Our target was a transcriptional repressor from Brevundimonas, possibly just one domain of it. The site was a largely hydrophobic surface formed by a helix and neighbouring strands, with charged residues at its edges.

The target sequence: MAQLLKANGLLFNAARRDVLCVLLRASAPLDVDTTLAAARSDGSHVSRAAVSRFLNLLTRLGVAEVAARRNARRFFRLKRQTQTISLSCVRENRIIEVRDDALVQAVEHMLYGRGYRLAEGIDFRIEPLAASSDRPKA

The starting design, a 72-residue minibinder that met the site with two helices: SFEARVQPLRPRFVQLADMLVDTMERYAAARRSGSPSAPELRRQIRAIQRAMVAVLFGLLQVEAEEEEAAAQ

Computed backbone of the complex, before any changes:
Amino acid sequence: MAQLLKANGLLFNAARRDVLCVLLRASAPLDVDTTLAAARSDGSHVSRAAVSRFLNLLTRLGVAEVAARRNARRFFRLKRQTQTISLSCVRENRIIEVRDDALVQAVEHMLYGRGYRLAEGIDFRIEPLAASSDRPKA
Amino acid sequence: SFEARVQPLRPRFVQLADMLVDTMERYAAARRSGSPSAPELRRQIRAIQRAMVAVLFGLLQVEAEEEEAAAQ
Repeated sequence: MAQLLKANGLLFNAARRDVLCVLLRASAPLDVDTTLAAARSDGSHVSRAAVSRFLNLLTRLGVAEVAARRNARRFFRLKRQTQTISLSCVRENRIIEVRDDALVQAVEHMLYGRGYRLAEGIDFRIEPLAASSDRPKA
Repeated sequence: SFEARVQPLRPRFVQLADMLVDTMERYAAARRSGSPSAPELRRQIRAIQRAMVAVLFGLLQVEAEEEEAAAQ
């Protein structure tokens, strides 16, 4: 995130970090006023105008998106990287993907509450049972 | 429907993931302190991971059945 802003010649200051942290932990799209309130609750001194300008900038850069519009109020969220839950079998060089955006979002929401975010997808290593046919077949 | 069948599995997976993070934090603390509880915490981590994989296979099974039904 910070590297994308830097690559576009943007300064990454404390106020921008504060707004970005609000967006990272949000479970739903936010309008400017909700974003401002959350940032100030975290101790930020950011102005409403600065929040509005930064949300619009992130949207122009493709880092955020307008996910909803209600009465001239725009609701923003970070664009999701496509993340999956996978089951990797190293012995067979196979990956089984479980594509469920709602599940990934729920896991990220839980991680945020504990002070983490998902850096990459979620991967479990599996292997076939040996000479037995015990594993279920689809 | 697909959503009705997977809805109970998602909260179970999230609950297990939450337990996993908690147990991993306790394991890290136990290792730092040399606590004799570290081997039991490692066993719990592995048990939680196995339960999470079982939930994922449940989701895959529902998906496969819905695809088969749609093809008929």

All structures came from models, and every effect on binding was computed from them rather than measured. A script made each candidate by editing the current lead, the best design up to that point.

## Candidate 1: position 13

We began with isoleucine in place of Phe13, on the binder's first helix. The phenylalanine ring sat among the target's Ile85, Leu103, Val107 and Phe124. This candidate was predicted to bind more weakly and was set aside. It could not be placed reliably on the target, but a shorter, branched side chain probably filled that hydrophobic hollow less well.

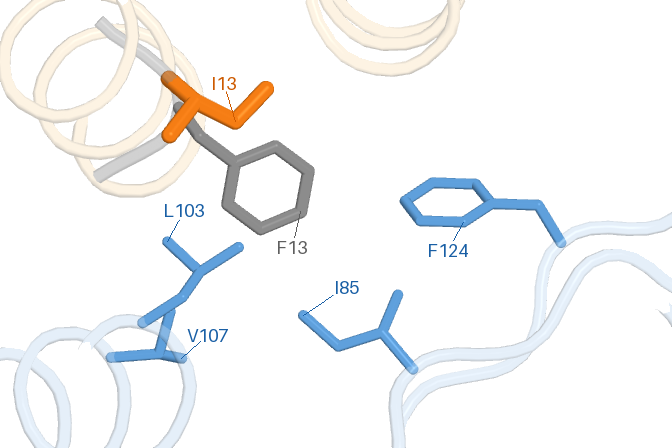
Isoleucine (orange) in place of Phe13 (gray), laid onto the earlier pose, with target residues Ile85, Leu103, Val107 and Phe124 in blue. In every panel, a dashed line is a polar contact in that particular model; a bond that most other predictions lack is treated as absent in the text.

## Candidate 2: position 49

On the second helix came lysine in place of Gln49, which only grazed the target's Phe124. The calculation favored the edit, and this became the current lead. Lysine also just brushed Phe124, so the contacts did not explain the gain.

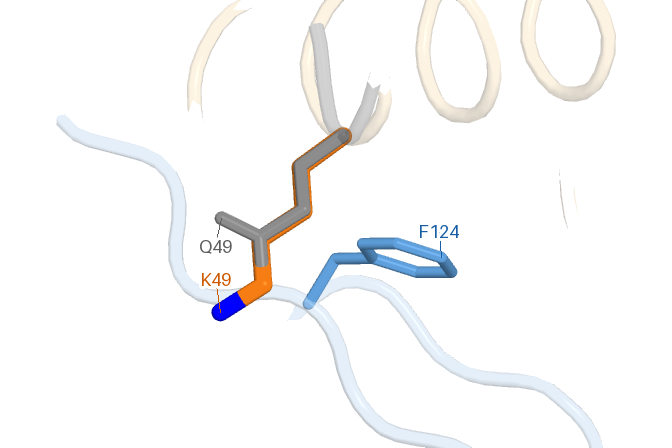
Lysine in place of Gln49, beside the target's Phe124.

## Candidate 3: position 18

Next was serine in place of Asp18, a first-helix residue that lay against the target's Met110 and formed a salt bridge with its Arg114. Predicted binding was about the same, and the current lead stood. Serine kept the Met110 contact and hydrogen-bonded to Arg114, while the binder's Asp22 took up a salt bridge with that arginine, perhaps compensating.

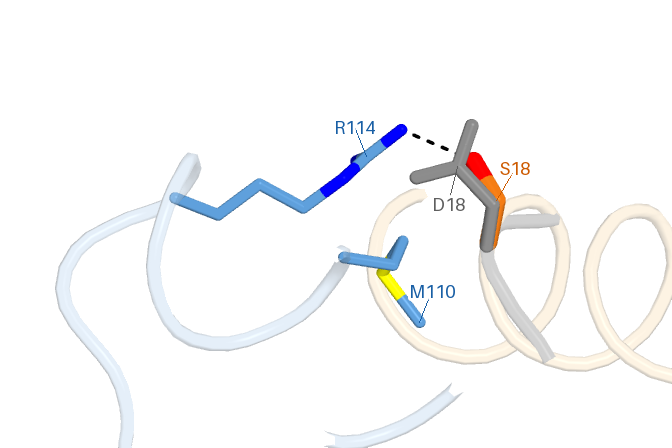
Serine in place of Asp18, with the target's Met110 and Arg114.

## Candidate 4: position 13

Here we had valine in place of Phe13, the ring that reached Leu103 and Val107 on the target's helix and Ile85 and Phe124 on its strands. Predicted binding was far weaker, so phenylalanine stayed. No dependable bound arrangement emerged. Valine, a carbon smaller than isoleucine, presumably left even more of the hollow empty.

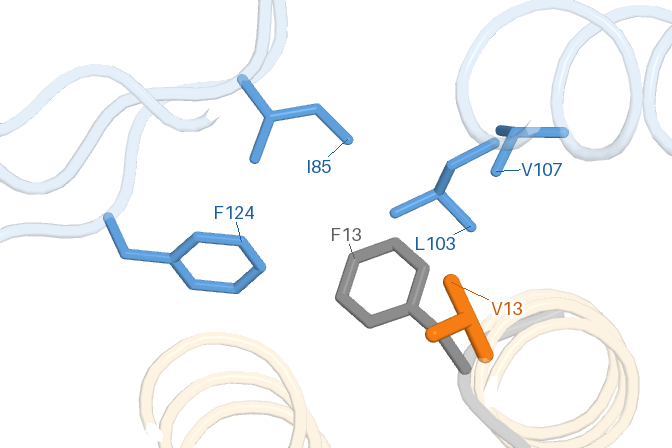
Valine in place of Phe13, laid onto the earlier pose, with the target's Ile85, Leu103, Val107 and Phe124.

## Candidate 5: position 60

This candidate carried isoleucine in place of Leu60, which reached from the second helix to the target's strand residues Ile96 and Val98. It was disfavored by the calculation and dropped. Isoleucine touched both of the same residues, so the difference may have lain in shape: branching next to the backbone alters packing and suits a helix less well.

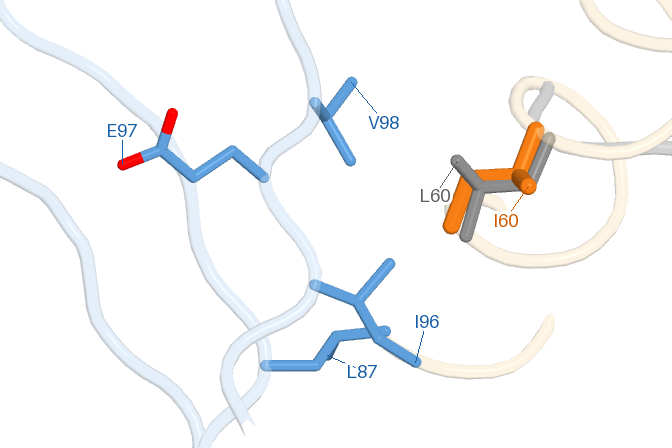
Isoleucine in place of Leu60, near the target's Leu87, Ile96, Glu97 and Val98.

## Candidate 6: position 13

Then came asparagine in place of Phe13, putting an amide where the ring had met the target's Ile85, Leu103, Val107 and Phe124. The candidate was predicted to bind far more weakly and was discarded. Its placement was uncertain, but a small polar group would likely lose packing and find few hydrogen-bond partners among those side chains.

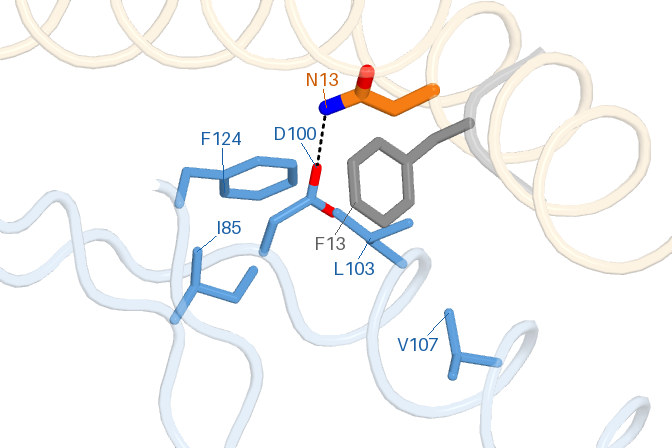
Asparagine in place of Phe13, with the target's Ile85, Asp100, Leu103, Val107 and Phe124.

## Candidate 7: position 17

One helical turn along, we had isoleucine in place of Ala17, whose methyl group scarcely reached the target's Met110. Predicted binding was weaker, and alanine was retained. Isoleucine did pack against the target's Val107 and Met110, and the binder's Val14 also gained contact with Val107. Despite the added contacts, the bulk may have disturbed how the helices fitted together.

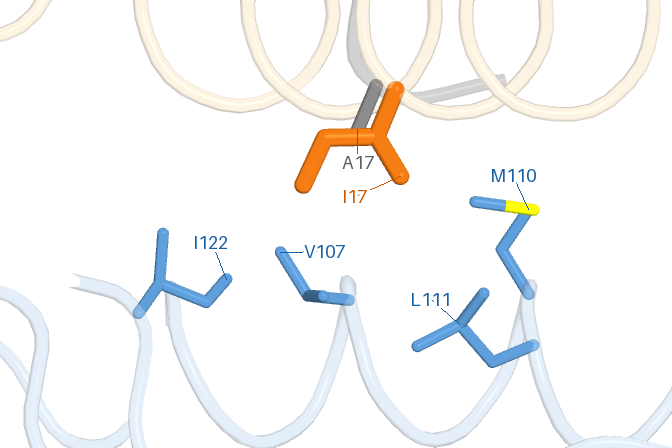
Isoleucine in place of Ala17, facing the target's Val107, Met110, Leu111 and Ile122.

## Candidate 8: position 63

Toward the end of the second helix came glutamine in place of Glu63, which had no lasting contact with the target. This candidate was predicted to bind more tightly and became the current lead, carrying Lys49 with it. Glutamine hydrogen-bonded to the backbone of the target's Arg99. That plausibly helped, since an amide can donate a hydrogen bond where a charged carboxylate cannot. Removing a negative charge near the target's Asp100 may also have contributed.

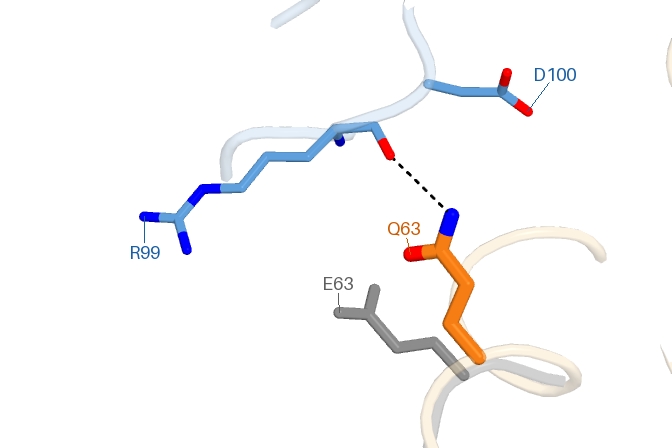
Glutamine in place of Glu63, with the target's Arg99 and Asp100.

## Candidate 9: position 18

Serine in place of Asp18 came up again, now with Gln63 in the binder. The aspartate still touched the target's Met110 and paired with its Arg114. The calculation was essentially indifferent, and the edit was not kept. Serine retained Met110 and hydrogen-bonded to Arg114, which gained a salt bridge with the binder's Asp22 and lost one with its Glu25. The arginine seemed able to accept different partners.

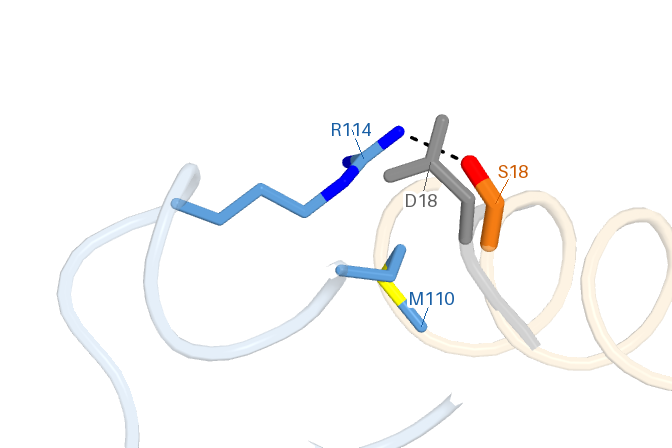
Serine in place of Asp18, beside the target's Met110 and Arg114.

## Candidate 10: position 34

In the binder's loop we had arginine in place of Gly34, which made no persistent target contact. Predicted binding hardly moved, so glycine remained. Arginine found no partner on the target either, probably because the loop lay too far away.

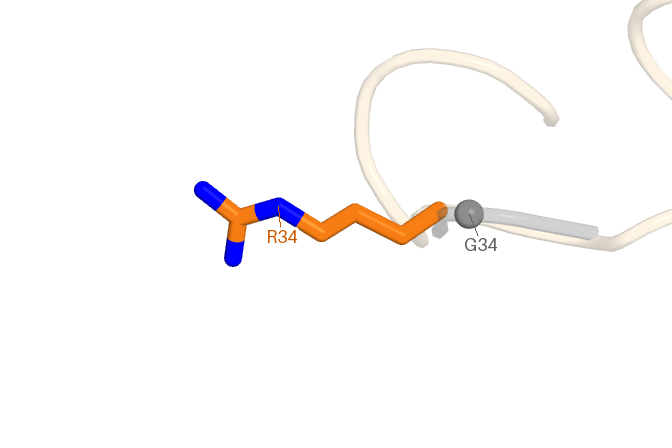
Arginine in place of Gly34, with no target residue near enough to draw.

## Candidate 11: position 60

The next edit put tyrosine in place of Leu60, which rested on the target's Ile96 and Val98. The calculation disfavored it, and the current lead was unchanged. Tyrosine held Ile96 but lost Val98, although the binder's Phe13 and Phe57 gained contacts with the target's Ile122 and Ile96, respectively. The large, flat ring apparently fitted this strand less well than leucine.

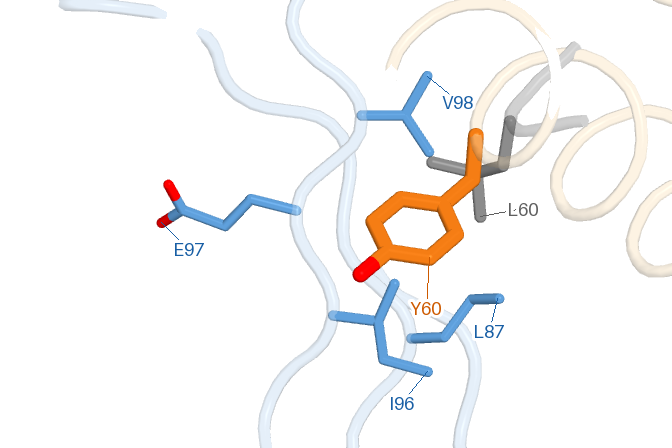
Tyrosine in place of Leu60, with the target's Leu87, Ile96, Glu97 and Val98.

## Candidate 12: position 56

Also on the second helix came phenylalanine in place of Leu56, which nestled among the target's Ile85, Leu87, Val98 and Phe124. Predicted binding was much weaker, and leucine stayed. The model gave no trustworthy placement from which to read contacts. One likely explanation was that a rigid ring overcrowded a space leucine already filled.

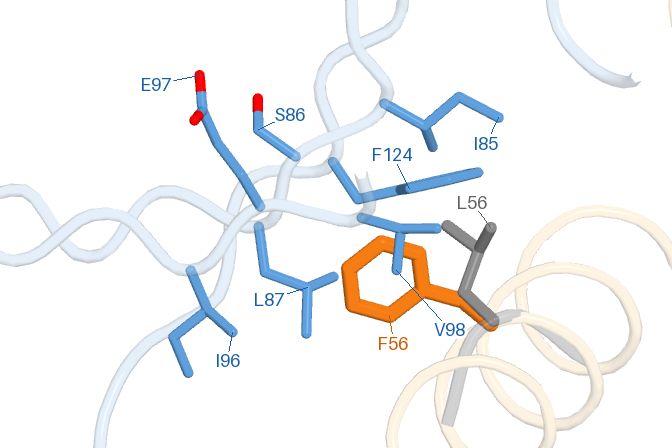
Phenylalanine in place of Leu56, among target residues including Ile85, Leu87, Val98 and Phe124.

## Candidate 13: position 66

This candidate had aspartate in place of Glu66, late in the second helix and without a regular partner on the target. It was predicted to bind about as well and was not carried forward. Aspartate kept the charge and likewise stayed clear, so the target presumably saw little difference.

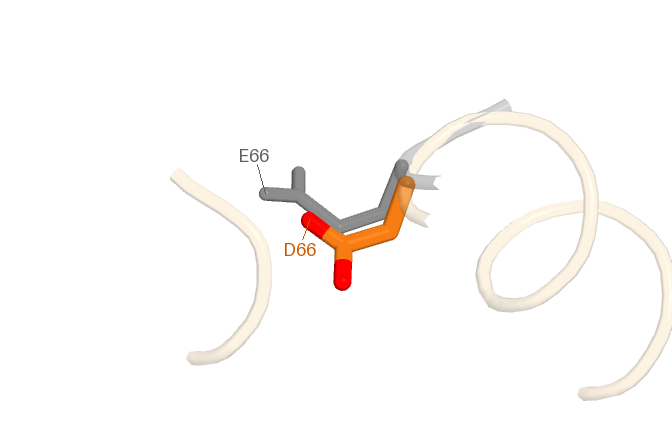
Aspartate in place of Glu66, with no target residue close enough to show.

## Candidate 14: position 11

Back on the first helix, we had aspartate in place of Pro11, which made no sustained contact with the target. Predicted binding was stronger, and Asp11 joined Lys49 and Gln63 in the current lead. Aspartate did not engage the target either, so contacts offered no explanation. Proline lacks the backbone hydrogen a helix uses for bonding, and replacing it may have steadied the stretch bearing the binder's Arg10, Phe13 and Val14.

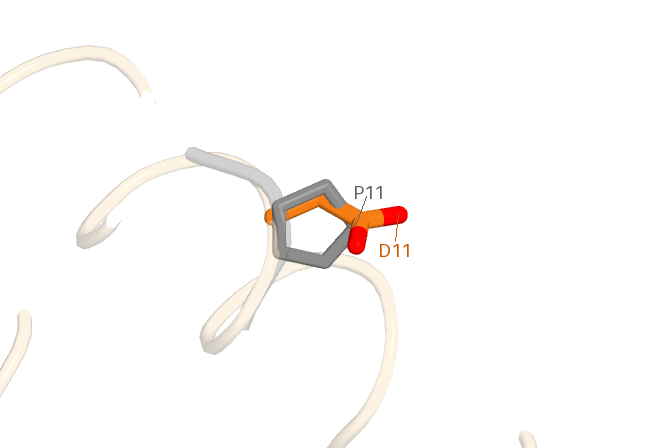
Aspartate in place of Pro11, with no target residue within drawing range.

## Candidate 15: position 48

Next came leucine in place of Ile48, a second-helix residue with no consistent target contact. The calculation showed no real preference, and isoleucine was kept. Leucine also stayed off the interface, where exchanging similar hydrophobic residues probably mattered little.

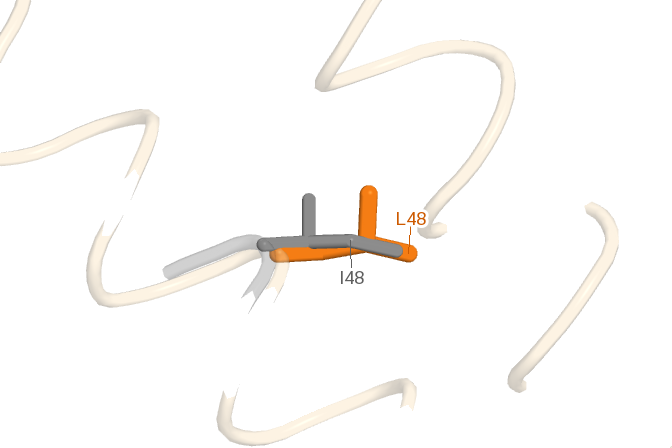
Leucine in place of Ile48, with no target residue near enough to appear.

## Candidate 16: position 18

Serine in place of Asp18 returned, this time in a binder containing Asp11. Asp18 had kept its contact with the target's Met110 and its salt bridge to Arg114. Predicted binding was again essentially unchanged, and the current lead stood. Serine touched Met110 and hydrogen-bonded to Arg114, while the binder's Glu25 lost its salt bridge to that arginine. A charge at position 18 appeared dispensable.

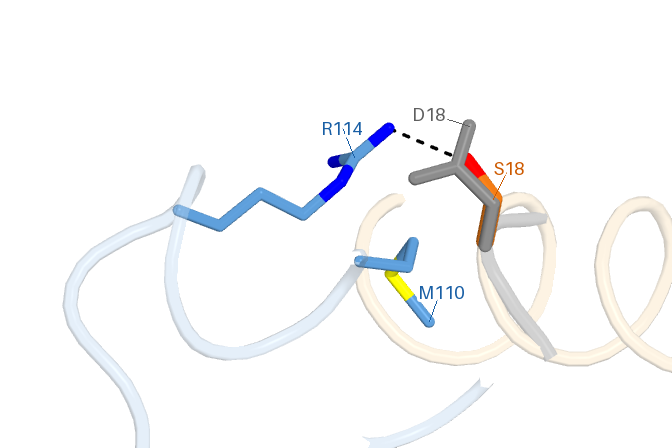
Serine in place of Asp18, near the target's Met110 and Arg114.

## Candidate 17: position 52

Here the edit was arginine in place of Met52, which leaned from the second helix onto the target's Phe124. It was strongly disfavored by the calculation and dropped. Arginine still met Phe124. The binder's Phe13 and Val14 gained contacts with the target's Ile85 and Val107, respectively, while its Glu25 stopped packing against the target's Tyr116. Those shifts hardly explained so large a loss, which may have reflected the cost of partly burying a charge.

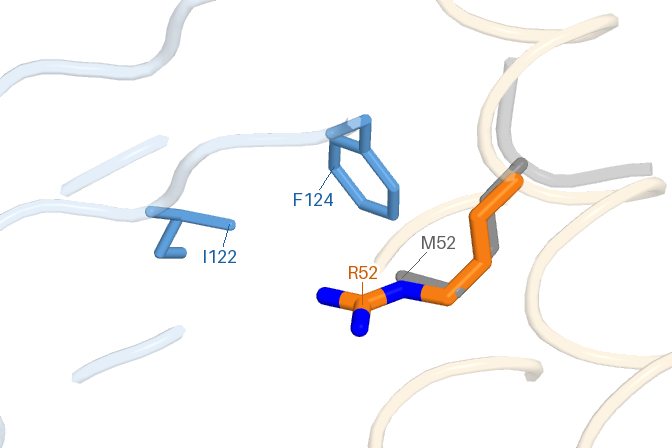
Arginine in place of Met52, with the target's Ile122 and Phe124.

## Candidate 18: position 60

Then came proline in place of Leu60, the side chain covering the target's Ile96 and Val98. The candidate was predicted to bind more weakly and was not adopted. Proline made no stable target contact, the binder's Leu56 lost the target's Val98, and the hydrogen bond from the binder's Gln63 disappeared. The binder's Gln61 did bond to the target's backbone at Glu97 and Arg99, and its Phe13 gained the target's Ile85. Proline probably distorted the helix as well as removing leucine's packing.

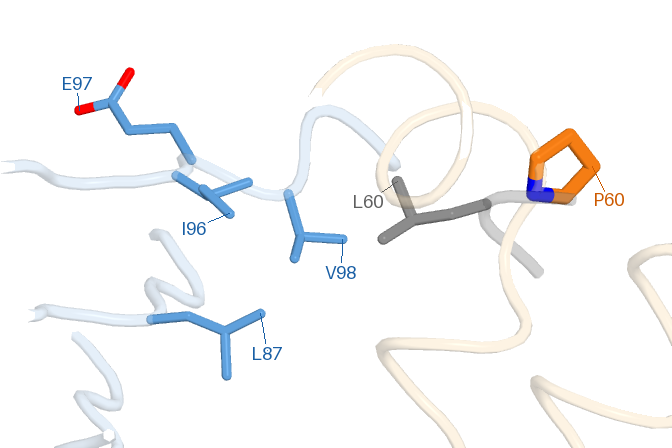
Proline in place of Leu60, beside the target's Leu87, Ile96, Glu97 and Val98.

## The resulting design

The best design overall was candidate 14, with aspartate in place of Pro11, lysine in place of Gln49 and glutamine in place of Glu63. It was predicted to bind far more tightly than the starting design. Its interface was modelled with confidence, and there Lys49 rested against the target's Phe124.

Its sequence: SFEARVQPLRDRFVQLADMLVDTMERYAAARRSGSPSAPELRRQIRAIKRAMVAVLFGLLQVQAEEEEAAAQ

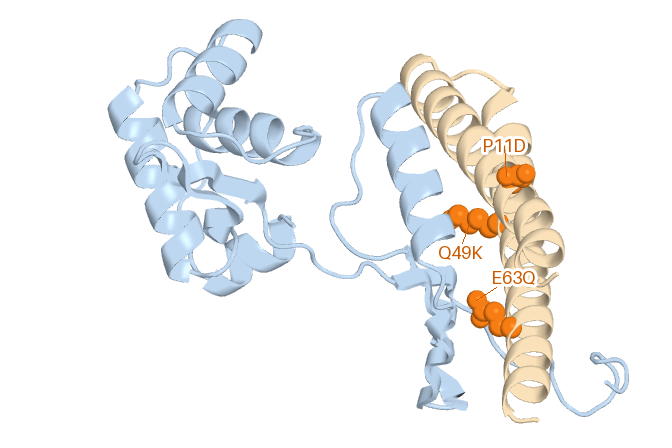
The whole final complex, with the target in pale blue, the binder in pale orange and its edited side chains, Asp11, Lys49 and Gln63, as orange spheres.

So what did this target want from a binder? Above all, the predictions favored keeping a closely fitted hydrophobic core. On the binder, that meant phenylalanine at 13, between the target's helix and strands, leucines at 56 and 60 against the strands, and uncharged methionine at 52. The binder's Val14, Val21, Val53 and Phe57 extended this surface, though they were never edited.

Around the edge, the binder's Arg10 paired with the target's Asp100, and its Glu25 met the target's Arg114 and Tyr116, with neither position tested. Position 18 accepted aspartate or serine. The predicted gains came from outside the core: a neutral amide at 63 that reached the target's backbone, lysine at 49, and aspartate rather than proline at 11.

The predictions argued against smaller side chains at 13, whether hydrophobic or polar, against the added bulk of isoleucine at 17 or phenylalanine at 56, and against arginine at 52. At 60 they preferred leucine to tyrosine, proline and even isoleucine, suggesting that this surface needed a matching shape as well as hydrophobic character.